# A nanobody against glycine cleavage system H protein

Let's begin with a tyrosine. It sits on a strand of our target, a bacterial glycine cleavage system H protein, and in the starting model the nanobody's CDR3 loop lay against its ring. The structures and binding effects we'll discuss all came from computation, and none was measured.

Here is the target: MSENQYYYTTSHECFSLEGQTATVSITEYAVDQLGEITFVQLPEVGRELSKGESFGEIESVKTVSELYAPVSGKVVAINSELDAQPELVNDDSLKLGWMLKIELSQPDEVSQCMDQAAYQEYLDGLS

And here is the starting nanobody: EVQLVESGGGLVQAGGSLRLSCAASGFSISNYDVTWYRQAPGKEREWVAAINPVGNTNYADSVKGRFTISRDNSKNTVYLQMNSLKPEDTAVYYCNVDVFPEVGKKETYWGQGTQVTVSS

In silico complex, binder last:
Amino acid sequence: MSENQYYYTTSHECFSLEGQTATVSITEYAVDQLGEITFVQLPEVGRELSKGESFGEIESVKTVSELYAPVSGKVVAINSELDAQPELVNDDSLKLGWMLKIELSQPDEVSQCMDQAAYQEYLDGLS
Amino acid sequence: EVQLVESGGGLVQAGGSLRLSCAASGFSISNYDVTWYRQAPGKEREWVAAINPVGNTNYADSVKGRFTISRDNSKNTVYLQMNSLKPEDTAVYYCNVDVFPEVGKKETYWGQGTQVTVSS
């Protein structure tokens, strides 16, 4: 599966799939709500996550917020550039600001996620 | 104030049907994942079924083909239609929602539960 298909959660994380590996980011909506990002705390590679579990924290000038796993699996990579450059999340949340890669343990969970059109409909209902 | 209220439980013979309701107030139920759980005496709470904002559903293997989760946004209510009930379905059924008042700020809500008893 190419990176041109994204899946979204109601807590505003999203991911693209390549095989059984999800590359996880937060949505542009989440970045807009948070404002200027000053710090991102990510888990260690090798950590096992359950869908909905907090995997880290993101700090902006406004607040400190939790980041939630969109799918269950094992963390196989993190974006270590966010340590020195958390603003990459503001600049390009989906690409340069990617956070971690998860090797899926529960592939059926992807069917609970929204595609982009469904996520936009969800966002329209929030305002 | 966010509230969830379950109803529709009762006593039913094996093979029978019940429809549970989870009525929400204080938020729009259509904006969040809504999940049914159940807890039998002496057992841990068990995940049963979920519906997301766009209507996608998922079920525990033990209830697939017998239970159907659905939503009526005009009534701010989620339903669990339970068909072909078995004695092992006996439990208190709870609905649950996680709401996010701000990005990354989760608040978890549970209803008080509704008792389902399936007699053999």

We'll number sequentially along each chain, without an antibody numbering scheme. That tyrosine is the target's Tyr68. CDR3 followed the strand leading to it from Thr63, while CDR2 met a second patch, including target Ser111, Gln112 and Tyr122. Each trial was compared with the baseline, the best design up to that point.

## 1. A50R/V103M

The binder's Ala50, in CDR2, grazed target Gln112. Its Val103, in CDR3, nestled against target Ala30, Gln33 and Leu34, with a backbone hydrogen bond to Ser65. The pair was predicted to be very harmful. No reliable binding pose emerged. Either longer side chain may have crowded the interface.

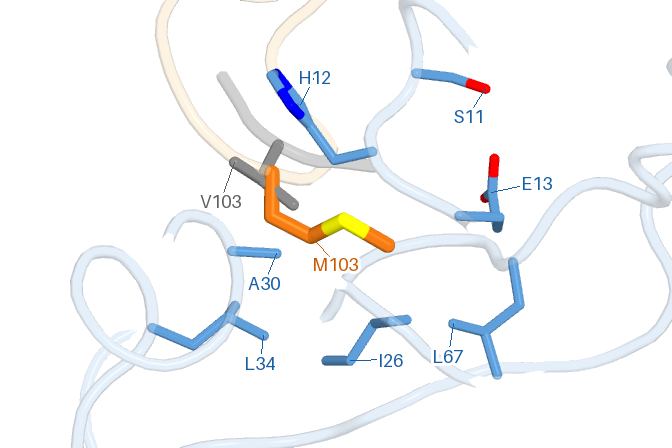
V103M near target Ala30 and Leu34, with the old side chain in gray, the new one in orange and target residues in blue. Here and below, any dashes link polar atoms that lie close in one sampled model; the text counts only contacts that most of the models share.

## 2. N52F

In CDR2, Asn52 hydrogen-bonded to the backbone of target Gln112. Replacing it was predicted to be harmless, though no help. Phenylalanine rested against Gln112 instead, perhaps offsetting the lost bond and some lost CDR2 packing nearby. We kept the baseline.

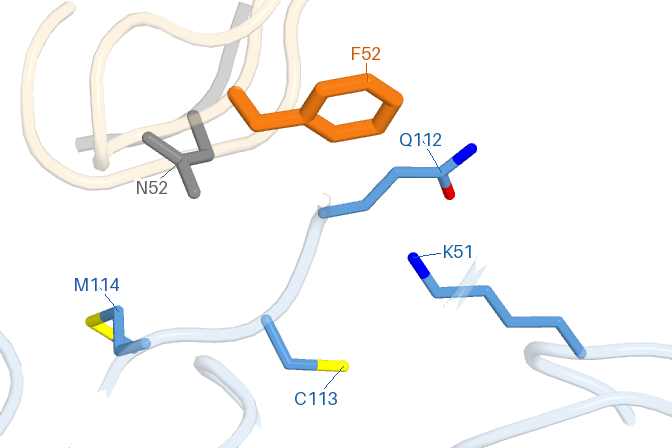
N52F beside target Gln112, Cys113 and Met114.

## 3. G104H

Gly104, in CDR3, used its backbone to hydrogen-bond with target Tyr68 and the backbone of Glu66. With histidine there, the design underperformed badly in silico. It could not be placed with confidence. A backbone lying so close to the target probably leaves little room for a ring.

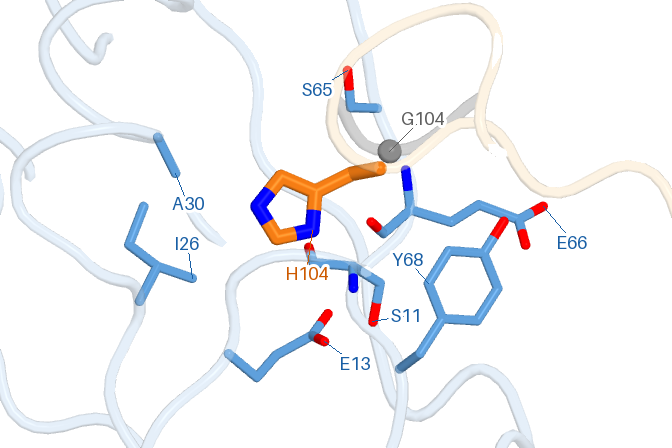
G104H with target Ser65, Glu66 and Tyr68.

## 4. A50F/V54F/N58D

Now consider CDR2, where Ala50 brushed target Gln112, Val54 lay against Met114 and Ala118, and Asn58 leaned on Gln112. This variant was a far poorer predicted binder. Its pose was uncertain, so we cannot tell whether the added rings or the new charge were responsible.

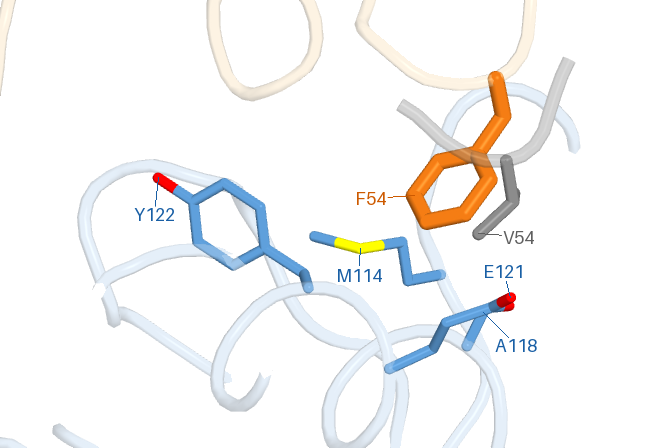
V54F among target Met114, Ala118, Glu121 and Tyr122.

## 5. A50H/G104D

Here we revisit the binder's Ala50, near target Gln112, and Gly104, bonded to Glu66 and Tyr68. Together, the substitutions were expected to hurt greatly. No dependable pose was found. Aspartate might both crowd the strand and repel Glu66, but the histidine could also have contributed.

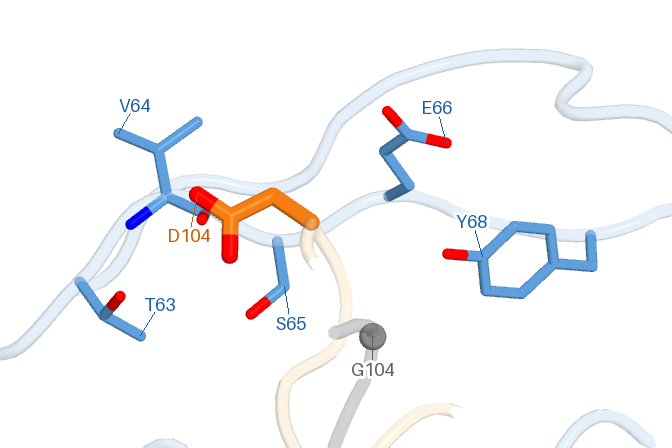
G104D near target Glu66 and Tyr68, with the variant overlaid on the earlier design's pose.

## 6. I29L/N58Y

Ile29, in CDR1, had no lasting contact with the target, while Asn58 touched Gln112. The variant outperformed the baseline in silico and replaced it.

Leu29 also stayed clear, but Tyr58 spanned target Ser111 and Gln112. The binder's Val54 traded Met114 for Glu121 and Tyr122, and its Asn52 lost the bond to Gln112. Broader packing by the ring is a plausible explanation, although neither substitution was tested alone.

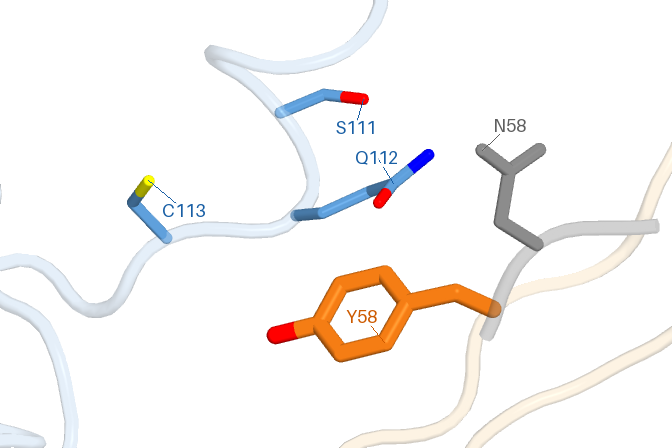
N58Y beside target Ser111, Gln112 and Cys113.

## 7. G104P

Back in CDR3, Gly104 still bonded to target Glu66 and Tyr68. Proline was predicted to be severely harmful. The model offered no trustworthy pose. Proline lacks an amide hydrogen and restricts the backbone, so it probably could not reproduce glycine's close fit.

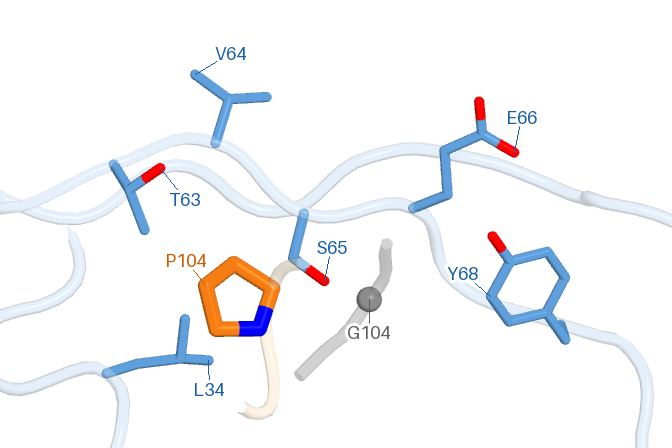
G104P along the target strand at Val64, Ser65, Glu66 and Tyr68.

## 8. D33P

Asp33, in CDR1, made a hydrogen bond to target Thr10. Changing it gave a much poorer predicted binder. Proline still touched Thr10, but without the bond, suggesting that this spot rewards a polar partner. Proline may also have strained the loop.

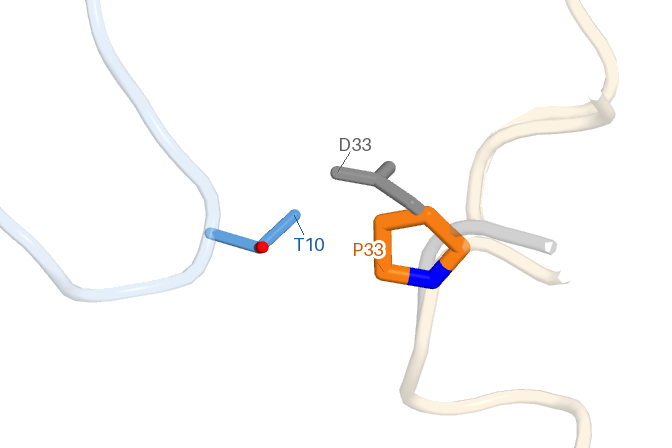
D33P next to target Thr10.

## 9. Y32H

Its neighbor in CDR1, Tyr32, made no consistent contact with the target. Histidine was expected to help, and it entered the baseline. His32 had no steady contact either, so the contacts leave this gain unexplained.

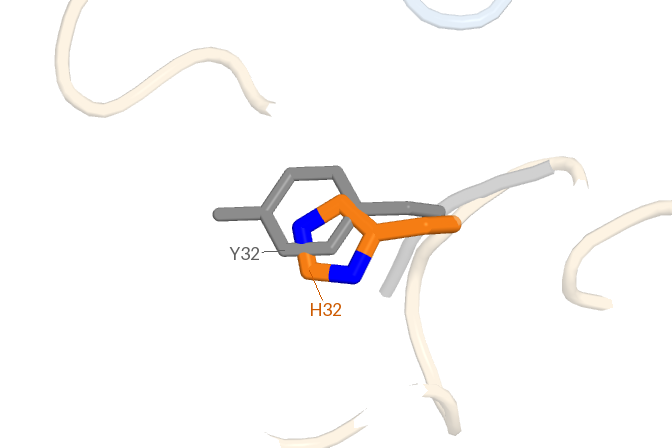
Y32H, with no target residue near enough to be drawn.

## 10. Y58F/G104N

The binder's Tyr58 covered target Ser111 and Gln112, and Gly104 held Glu66 and Tyr68. This combination underperformed in silico.

Phe58 kept only Gln112, and Asn104 merely skimmed the strand. The flanking Val103 and Lys105 also lost their hydrogen bonds to target Ser65, Thr63 and Val64. A side chain at 104 seems to have eased the loop away, though losing the tyrosine hydroxyl may have mattered too.

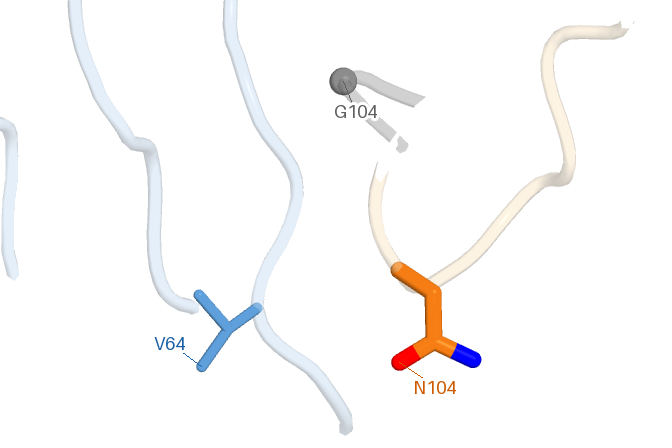
G104N near target Val64, with the old binder overlaid on the new pose.

## 11. N52G/P53S

In CDR2, Asn52 by now only grazed target Met114, while Pro53 sat against Thr10 and Tyr122. The pair was expected to hurt badly.

The pose shifted: Gly52 made no stable contact, and Ser53 met Met114 instead. Val54 left target Glu121 and Tyr122, and even Gly104 lost its bond to Tyr68. Both substitutions add flexibility, which may have unsettled a loop that helped position the whole nanobody.

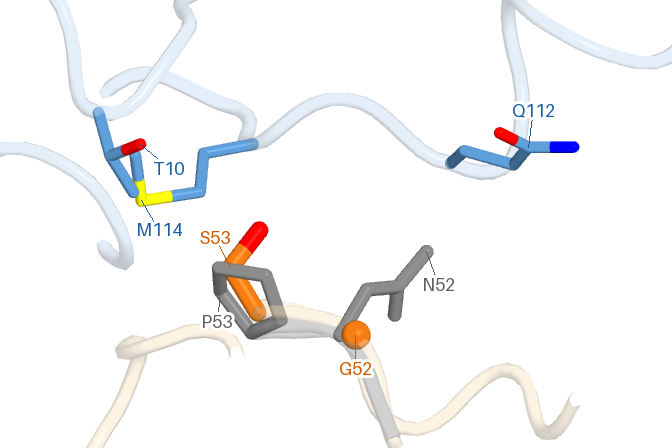
N52G/P53S near target Thr10, Gln112 and Met114, with the old binder overlaid on the new pose.

## 12. D33N/N56Y/Y58M

The binder's Asp33 touched and bonded to target Thr10, Asn56 in CDR2 brushed Ala118, and Tyr58 lay over Ser111 and Gln112. The result was a poorer predicted binder.

Tyr56 reached target Gln112 and Cys113, Met58 touched Asp108 and Gln112, and Val54 regained Met114. Asn33, however, lost the hydrogen bond and hardly reached Thr10. That loss, or the missing ring at 58, may have outweighed the new packing.

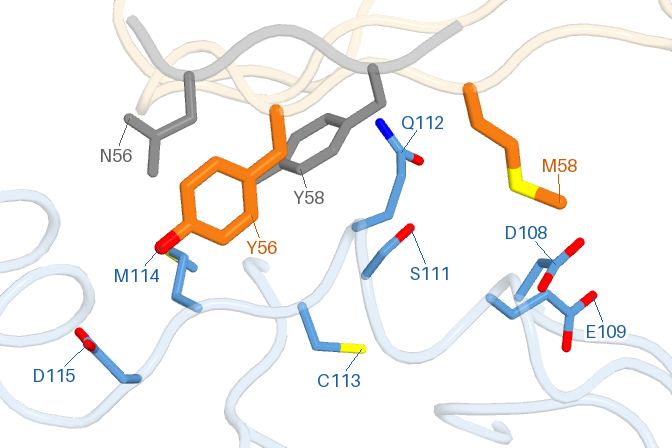
N56Y/Y58M around target Asp108, Ser111, Gln112 and Cys113.

## 13. F100Y/K105H/K106R

In CDR3, Phe100 rested on target Ser11 and Tyr68. Lys105 bonded to Thr63 and the Val64 backbone. Lys106 bonded to the Gly52 backbone and lay against Tyr68, with its own backbone bonding to that tyrosine. The set was predicted to be helpful and became the baseline.

Tyr100 and Arg106 preserved the old contacts, and His105 did so while adding a bond to target Ser65. Histidine can donate and accept hydrogen bonds, which may suit this hydroxyl-rich strand, but we cannot credit it alone.

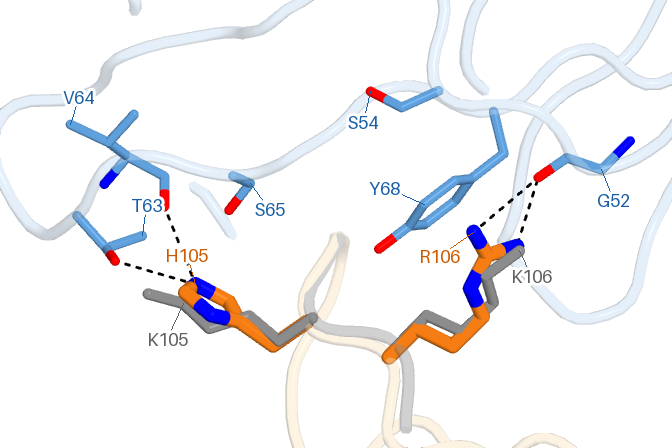
K105H/K106R with target Gly52, Thr63, Ser65 and Tyr68.

## 14. N52V/H105T

The binder's Asn52 lightly touched target Met114, and His105 bonded to Thr63, Val64 and Ser65. The variant underperformed by a wide margin in silico. It had no convincing pose. Threonine may be too short to bridge those partners, though valine might also have disturbed CDR2.

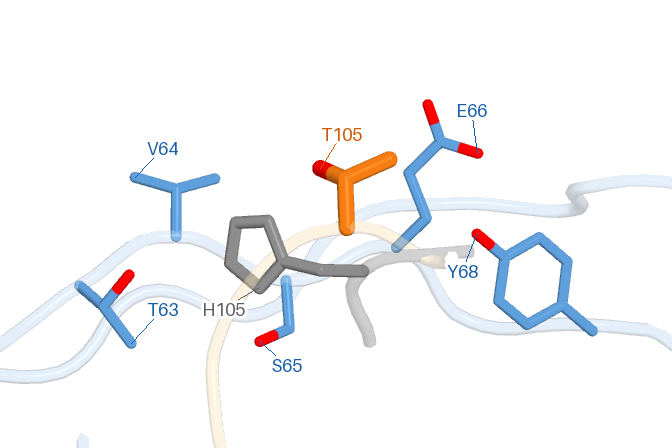
H105T beside target Thr63, Val64 and Ser65.

## 15. Y58D/H105S/R106G

The binder's Tyr58 contacted target Ser111 and Gln112, His105 held the strand from Thr63 to Ser65, and Arg106 engaged Gly52 and Tyr68. These substitutions were predicted to be highly harmful. The pose could not be established, plausibly because shorter residues gave up contacts on both patches at once.

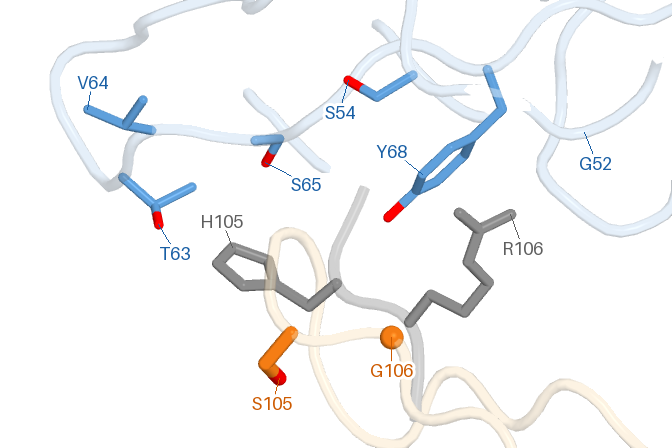
H105S/R106G near target Gly52, Thr63 and Tyr68, with the variant overlaid on the earlier design's pose.

## What this target wants

The best design came from trial 13 and carried I29L/Y32H/N58Y/F100Y/K105H/K106R. It was a far better predicted binder than the start, with a confidently modelled interface.

Here is its sequence: EVQLVESGGGLVQAGGSLRLSCAASGFSLSNHDVTWYRQAPGKEREWVAAINPVGNTYYADSVKGRFTISRDNSKNTVYLQMNSLKPEDTAVYYCNVDVYPEVGHRETYWGQGTQVTVSS

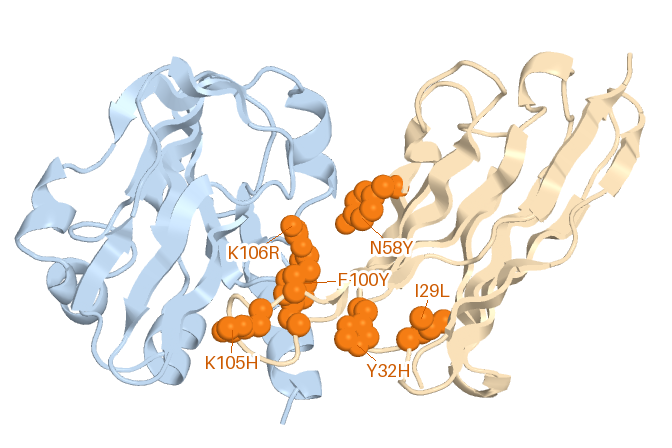
The final complex, with the target in pale blue, the binder in pale orange and side chains that differ from the start as orange spheres.

So what should we take home? The predictions favor a CDR3 held tightly along the target strand from Thr63 to Tyr68, with glycine at binder position 104. Around it, the best design used a compact hydrophobic valine at 103 against target Ala30 and Leu34, and a hydrogen-bonding histidine at 105. An aromatic ring at 100 and a long basic side chain at 106 both met Tyr68.

Beyond CDR3, the predictions favor aspartate at binder position 33 for target Thr10, and tyrosine at 58 over Ser111 and Gln112, beside the framework's Trp47. The binder's rigid Pro53 and nonpolar Val54 supplied packing around target Tyr122. His32 was favored too, for no visible reason.

The predictions argue most clearly against a side chain at 104 or proline at 33. Enlarging Ala50, loosening CDR2 and shortening residues 105 and 106 also look risky, though we saw those changes only in combinations.